# Designing an antibody against a Bowmanella RidA protein

The target is a RidA family protein from Bowmanella. Its site spans helices, a strand and loops, mixing nonpolar side chains with charged ones. The binder is an antibody Fv, numbered sequentially along each chain.

Target sequence: MKKTAPLKTALTGLLLTCLATTLQAAELKRTFTQPYQQDIGYAQVVRDGNMLYLSGVGSGGKTVEEQMLNAYKVIGMVLNEQGAGLSDILQERISTTDMDALKAAIPARKALFGEGQYPASSWYQIDRLFMPDMMIEIEVIARVPEAK

Starting design: VH: EVQLQESGPSLVKPSQTLSLTCSVTGDYFFFDTWSWIRKFPGNKLEYMGYINFLDIAKYHPSLKSRISITRDTSKNQYYLQLNSVTTEDTATYYCASELVMVWGAGTTVTVSS VL: DIVLTQSPATLSVTPGDSVSLSCRASQSVDHNLHWYQQKSHESPRLLIKYTSTLSSGIPSRFSGSGSGTDFTLSINSVETEDFGMYFCQQFIESPYTFGGGTKLEIK

Folding the sequences together gives this model.
């Protein structure tokens, strides 16, 4: 049996390839979907990377349920323009002048989402909203879905 | 599903007031901006102005002295008045919803003696 | 006022060609630039909103790109139904303005 094991001191030249990733600070993108938003001084959406921060949405209707459904239609349109949908809502806040009416609208609200695909949600009763006829306003934070 | 339809005279004499109506049907969204746009002969488009859900109207600076945009929410109607018209006001007039970005079919108005 | 300059004024092509239409703004409009198509005897139809978002029902052969002051509408493999006028519109500040249009016509 021949055994030769030379002790090898390898000075491995570590080639440090610095992966120069161009870290670009996320540019905020502000979307104004209506002229009046600039007149009042707010954006409908502020986008920070894949995060979407929506201003509160209210809409017309004779009942809290009607206003709620119409507000979600507008939210859906705004989200779709950004590449997202209602299923991409992470968090919402719902302000209403009539909590009992909002509770009665739960089945209609649930139907807008896939089963188990509900956002984080907080509901508040308040004295009044911006317009005298407003009974509900929905504020949304959403995320643009990642490609699979 | 939102539909807009312009109506009014097709012929107006110089110095008269042009009055047009926009009727909106289908889905209704309370928080919208409703605008008037015209297309001149030669395909130039001009955004004339708008009215929003707060009844705040804004007008193109060149029209501001003679234009009025108003609405009647009980009828879902929006109105254009253009005073002291000249032959240069001959155009196709459109109303539009800015929320859903849909235009009406348009109505052609000729200003001629 | 923000001036939108479209070029070319007329673009003559054969069906199947791919084309690009230019819209240049006199100052930045960020991404608030929309594209409309108008065929003879029809109202304008929204093609592209916010620079690059296809409007509902618009064929995928249409696409938009650009930012700030320089914008492009692209039509990949022009079809006979695509002939007509194309307008860009800025919606960032009043008075809102349109470009002068590009006429897409059959060669």
């Amino acid at each position: 049996m021949k055994k030769t094991a030379p002790l090898k001191t390898a000075l491995t030249g570590l080639l440090l390839t610095c992966l120069a990733t161009t870290l670009q600070a996320a540019e905020l993108k502000r979307t104004f979907t209506q002229p009046y938003q600039q007149d009042i001084g707010y954006a409908q959406v502020v986008r920070d990377g894949n995060m979407l921060y929506l201003s509160g949405v209210g809409s017309g209707g004779k009942t809290v349920e009607e206003q709620m459904l119409n507000a979600y239609k507008v939210i859906g349109m705004v989200l779709n323009e950004q590449g997202a949908g209602l299923s991409d809502i992470l968090q919402e806040r719902i302000s209403t002048t009539d909590m009992d009416a909002l509770k009665a609208a739960i089945p209609a609200r649930k139907a807008l989402f896939g089963e188990g695909q509900y956002p984080a949600s907080s509901w508040y009763q308040i004295d009044r909203l911006f317009m005298p006829d407003m009974m509900i306003e929905i504020e949304v934070i959403a995320r643009v879905p990642e490609a699979k | 599903e939102v539909q807009l339809q312009e109506s009014g005279p097709s012929l107006v004499k110089p110095s008269q007031t042009l009055s047009l109506t926009c009727s909106v049907t289908g889905d209704y969204f309370f928080f919208d901006t409703w605008s008037w746009i015209r297309k001149f002969p030669g395909n130039k488009l001009e955004y004339m102005g708008y009215i929003n859900f707060l009844d705040i109207a804004k007008y193109h600076p060149s029209l501001k002295s003679r234009i009025s945009i108003t609405r009647d929410t009980s009828k879902n109607q929006y109105y254009l008045q253009l005073n002291s018209v000249t032959t240069e006001d001959t155009a196709t007039y459109y109303c539009a919803s800015e929320l859903v970005m849909v235009w009406g079919a348009g109505t052609t108005v000729t200003v001629s003696s | 006022d923000i001036v939108l300059t479209q070029s070319p004024a007329t673009l003559s092509v054969t069906p199947g060609d791919s084309v690009s239409l230019s819209c240049r703004a006199s100052q930045s409009v960020d991404h608030n630039l929309h594209w409309y198509q108008q065929k003879s005897h029809e109202s304008p139809r929204l093609l592209i909103k916010y620079t690059s978002t296809l409007s509902s029902g618009i064929p995928s052969r249409f696409s938009g790109s650009g930012s700030g002051t320089d914008f492009t509408l692209s039509i990949n493999s022009v079809e006979t139904e695509d002939f007509g006028m194309y307008f860009c519109q800025q919606f960032i500040e009043s008075p809102y303005t349109f470009g002068g249009g590009t006429k897409l016509e059959i060669k």

All structures and binding outcomes here are computed predictions, not laboratory measurements. Each swap is made on the working design, the best one so far.

## 1. Heavy-chain Thr33

Problem: What does heavy-chain p.Thr33Tyr do in CDR-H1?

Solution: It is predicted to destabilize the complex and is dropped. Threonine hydrogen-bonds to target Gln34 and rests against Pro35. The tyrosine variant has no reliable placement, perhaps because the ring needs too much room.

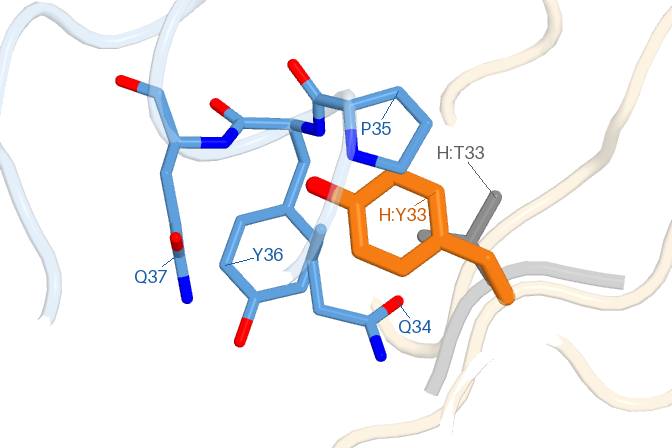
Heavy-chain p.Thr33Tyr overlaid on the earlier pose, with the old side chain gray, the new one orange, and target Gln34 to Gln37 blue. Here and below, any dashes link polar atoms that lie close in one sampled model; the description keeps to bonds found in a majority of the models.

## 2. Heavy-chain Lys58

Problem: Does heavy-chain p.Lys58Arg, in CDR-H2, make a difference?

Solution: It scores level with the working design, so lysine stays. Either positive side chain forms a salt bridge with target Asp39.

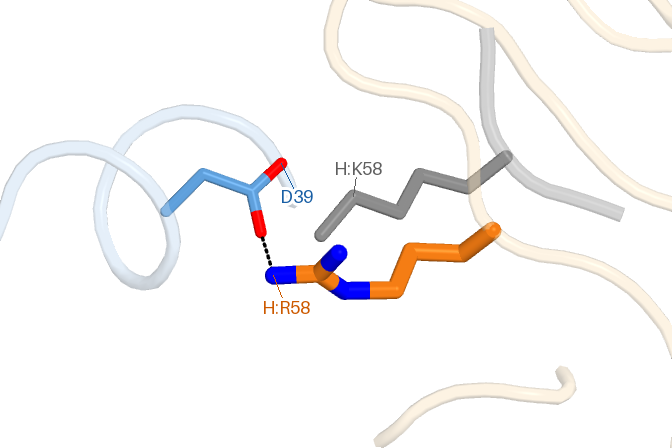
Heavy-chain p.Lys58Arg beside target Asp39.

## 3. Heavy-chain Thr33 and Tyr50

Problem: How do two amides, heavy-chain p.Thr33Asn/p.Tyr50Gln, fare?

Solution: This design is less likely to bind, by the model, and is set aside. Both original residues touch target Pro35, with threonine hydrogen-bonding to target Gln34 and tyrosine to Asp39. Amides can also form hydrogen bonds, yet no dependable pose emerges. Neither swap can be blamed alone.

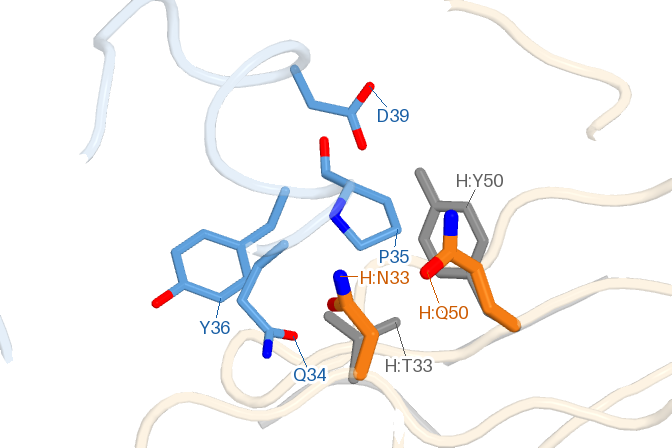
Heavy-chain p.Thr33Asn/p.Tyr50Gln overlaid on the earlier pose, with target Gln34, Pro35, Tyr36 and Asp39.

## 4. Heavy-chain Tyr50 and Phe53

Problem: What follows from heavy-chain p.Tyr50Arg/p.Phe53Val in CDR-H2?

Solution: The pair scores below the working design and is discarded. It removes one ring from target Pro35 and another from target Tyr36 and Met131. Lost packing is a plausible cause, though the new contacts are uncertain.

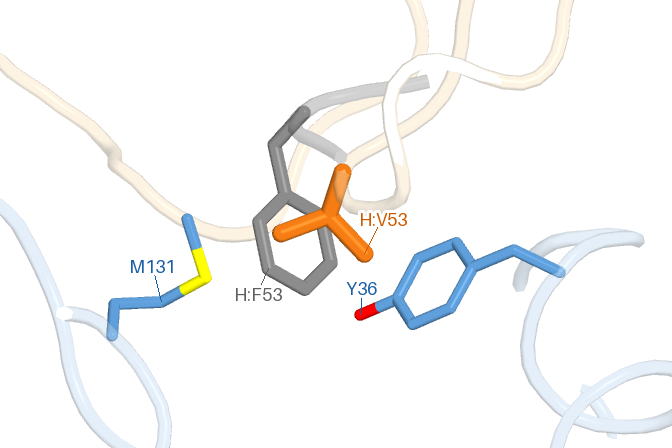
Heavy-chain p.Phe53Val with target Tyr36 and Met131.

## 5. Heavy-chain Tyr28

Problem: What if heavy-chain p.Tyr28Phe removes a hydroxyl from CDR-H1?

Solution: Predicted binding hardly changes, and tyrosine remains. It only grazes target Asn70, while phenylalanine brushes Ser59, Gly60 and Asn70, suggesting a peripheral position. Elsewhere, heavy-chain Leu54 loses its packing against target Met131.

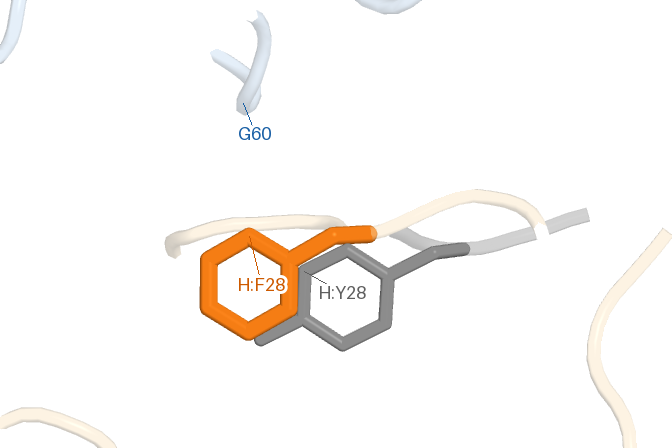
Heavy-chain p.Tyr28Phe near target Gly60.

## 6. Light-chain Thr53

Problem: How does the complex respond to light-chain p.Thr53Asp in CDR-L2?

Solution: The model finds binding less likely, so threonine stays. It lies just within reach of target Glu81. Aspartate might repel that like charge, but the variant cannot be placed with confidence.

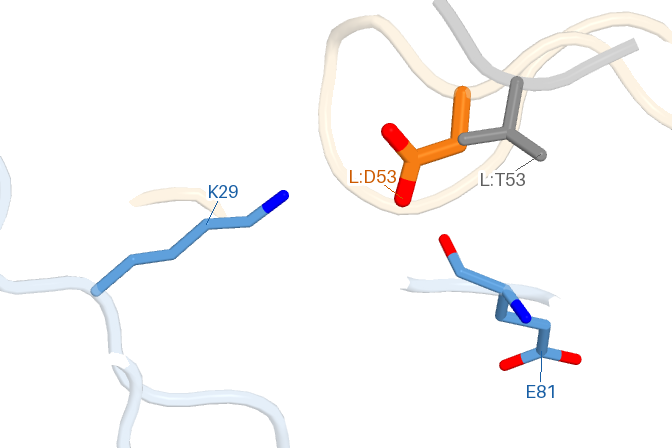
Light-chain p.Thr53Asp with target Lys29 and Glu81.

## 7. Heavy-chain Phe31 and Thr33

Problem: What comes of heavy-chain p.Phe31Ala/p.Thr33Leu in CDR-H1?

Solution: The swaps are predicted to destabilize the complex and are not kept. Alanine lacks the ring that covers target Gly58, Ser59 and Met134, and leucine offers no hydroxyl to target Gln34. Either loss could explain why the pose is unresolved.

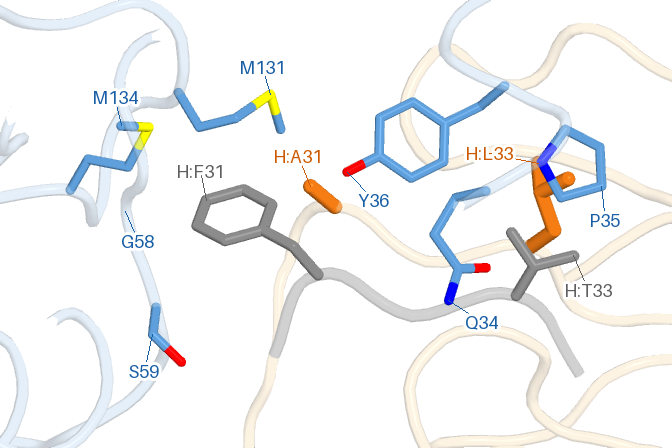
Heavy-chain p.Phe31Ala/p.Thr33Leu amid target Gln34, Pro35, Gly58, Ser59 and Met134.

## 8. Light-chain Glu93

Problem: Does removing a CDR-L3 charge with light-chain p.Glu93Thr matter?

Solution: The design scores about the same and is not adopted. Glutamate only skims target Gln38, and threonine makes no lasting contact, so little seems at stake.

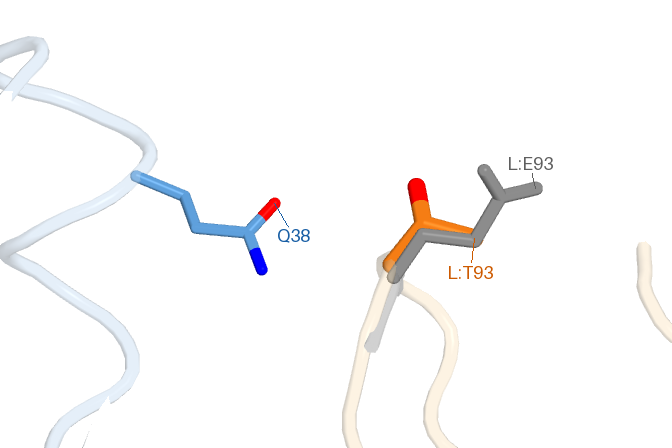
Light-chain p.Glu93Thr near target Gln38.

## 9. Heavy-chain Tyr50

Problem: What is the effect of heavy-chain p.Tyr50Val?

Solution: It scores below the working design, which keeps tyrosine. The variant's placement is unclear. Valine has no hydroxyl for target Asp39 and is probably too short to replace the ring against Pro35.

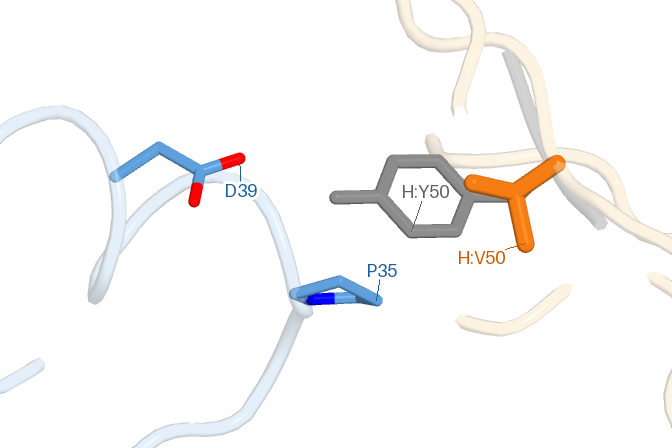
Heavy-chain p.Tyr50Val with target Pro35 and Asp39.

## 10. Heavy-chain Leu54

Problem: What happens when heavy-chain p.Leu54Ala shortens a CDR-H2 side chain?

Solution: The result is far more likely to bind, by the model, and becomes the working design. Leucine lies against target Phe130 and Met131, whereas alanine keeps only Met131.

CDR-H1 contacts shift too. Heavy-chain Phe29 trades packing on target Lys73 and Val74 for a backbone-to-backbone hydrogen bond with Gly60. Heavy-chain Phe30 leaves target Ser59 and gains Asn70 and Lys73. The smaller side chain may let the neighboring loop settle more favorably.

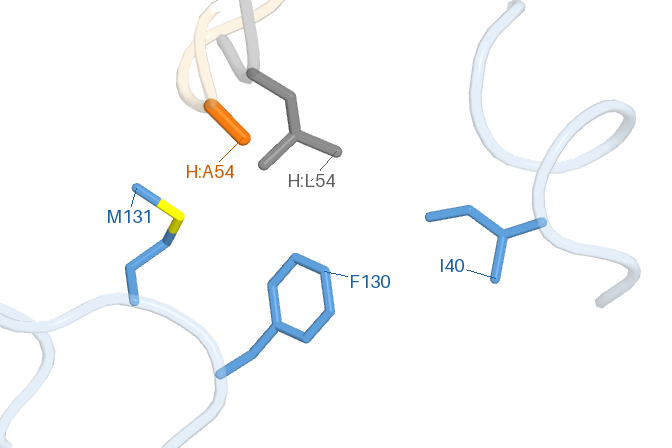
Heavy-chain p.Leu54Ala with target Ile40, Phe130 and Met131.

## 11. Heavy-chain Phe29 and light-chain Asn32

Problem: How does heavy-chain p.Phe29Val/light-chain p.Asn32Trp compare?

Solution: It scores far below the working design and is dropped. Before the swaps, the phenylalanine's backbone bonds to target Gly60, and the CDR-L1 asparagine hydrogen-bonds to the backbone of target Arg30 and Phe32. Afterward, no pose is trustworthy. Tryptophan may crowd the interface, or valine may distort its loop.

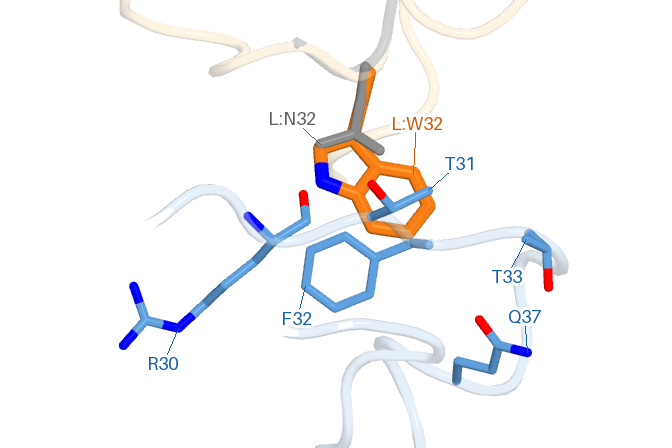
Light-chain p.Asn32Trp overlaid on the earlier pose, near target Arg30 to Thr33 and Gln37.

## 12. Heavy-chain Tyr50

Problem: Where does heavy-chain p.Tyr50Glu lead?

Solution: A less stable complex is predicted, so tyrosine stays. Its ring meets target Pro35 and Tyr36 while it hydrogen-bonds to Asp39. Glutamate instead puts negative charge near that aspartate, and the antibody sits differently, plausibly through repulsion and lost packing.

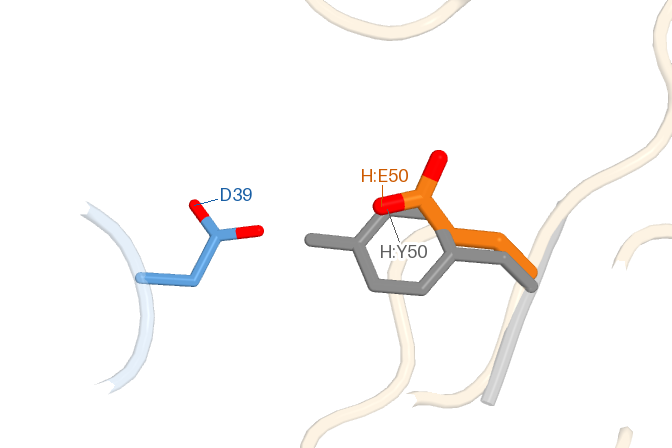
Heavy-chain p.Tyr50Glu near target Asp39, with the old binder overlaid on the new pose.

## 13. Heavy-chain Thr33

Problem: What if heavy-chain p.Thr33Ser removes a methyl group?

Solution: The swap is predicted to stabilize the complex and is carried forward. Serine retains the hydrogen bonds to target Gln34 and the packing on Pro35, while light-chain Phe91 gains contact with target Thr33. The unchanged local contacts do not explain the gain, though a tight space would fit tyrosine's earlier result.

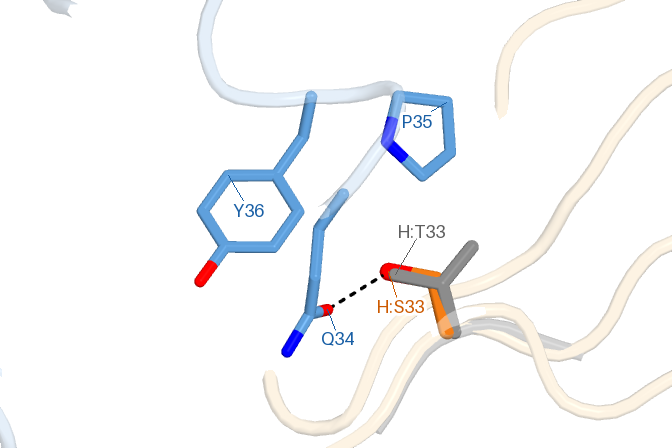
Heavy-chain p.Thr33Ser with target Gln34, Pro35 and Tyr36.

## 14. Heavy-chain Ile56

Problem: Does heavy-chain p.Ile56Ser, in CDR-H2, shift the prediction?

Solution: It roughly ties with the working design, and isoleucine is retained. Serine gives up only a glancing contact with target Phe130 and finds no steady partner.

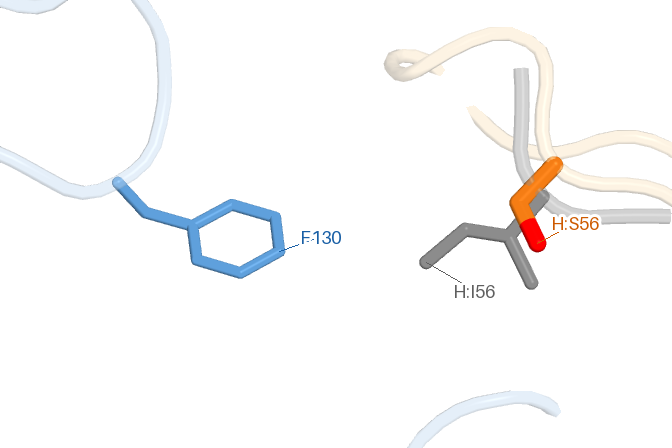
Heavy-chain p.Ile56Ser near target Phe130.

## 15. Heavy-chain Phe31 and light-chain Asn32

Problem: What does heavy-chain p.Phe31Tyr/light-chain p.Asn32Leu do?

Solution: It scores above the working design, and both swaps are kept. Tyrosine preserves packing on target Gly58, Ser59 and Met134, adding Met131 and a hydrogen bond to Asp133. It loses packing on target Gly60 and a backbone hydrogen bond to Ser59. Leucine replaces asparagine's bonds to the target backbone with nonpolar contact on Phe32.

Other contacts rearrange: heavy-chain Phe53 gains target Phe130, for example, while light-chain Asp30 loses its bond to target Arg30. The added hydroxyl, the new packing or both may be responsible.

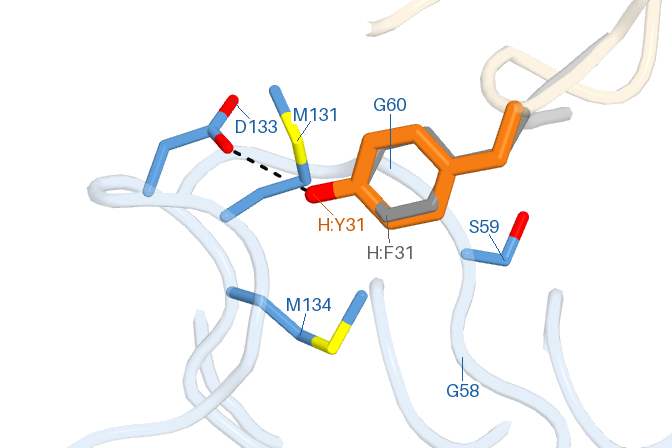
Heavy-chain p.Phe31Tyr with target Gly58 to Gly60, Met131, Asp133 and Met134.

## The resulting antibody

The best design combines heavy-chain p.Phe31Tyr/p.Thr33Ser/p.Leu54Ala with light-chain p.Asn32Leu. It scores far above the start, with a confidently modelled interface.

Final design: VH: EVQLQESGPSLVKPSQTLSLTCSVTGDYFFYDSWSWIRKFPGNKLEYMGYINFADIAKYHPSLKSRISITRDTSKNQYYLQLNSVTTEDTATYYCASELVMVWGAGTTVTVSS VL: DIVLTQSPATLSVTPGDSVSLSCRASQSVDHLLHWYQQKSHESPRLLIKYTSTLSSGIPSRFSGSGSGTDFTLSINSVETEDFGMYFCQQFIESPYTFGGGTKLEIK

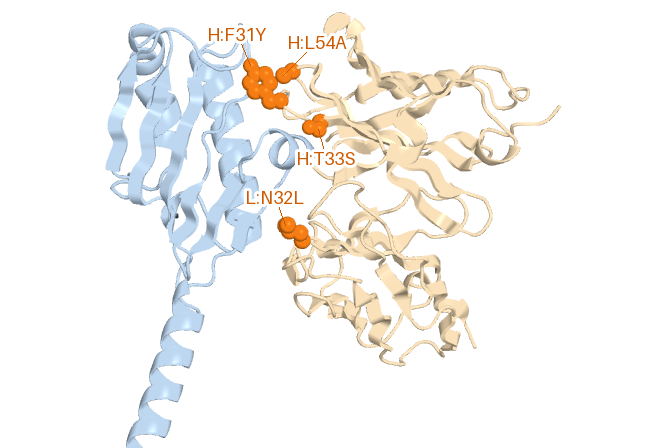
The final complex, with the target pale blue, the binder pale orange and the changed side chains as orange spheres.

## What does this target want?

Around target Gln34 to Asp39, the predictions favor a small hydroxyl side chain at heavy-chain 33, tyrosine at heavy-chain 50, and lysine or arginine at heavy-chain 58. Light-chain Phe91 and Tyr96 add rings against target Pro35.

Along the target loops bearing Ser59 and Met131, they favor aromatics at heavy-chain 31 and 53, with a small alanine at 54. Support for heavy-chain Tyr31, and for light-chain Leu32 against target Phe32, comes only as a pair.

The predictions discourage bulk at heavy-chain 33, losing the tyrosine at heavy-chain 50, and acidic side chains facing target Asp39 or Glu81.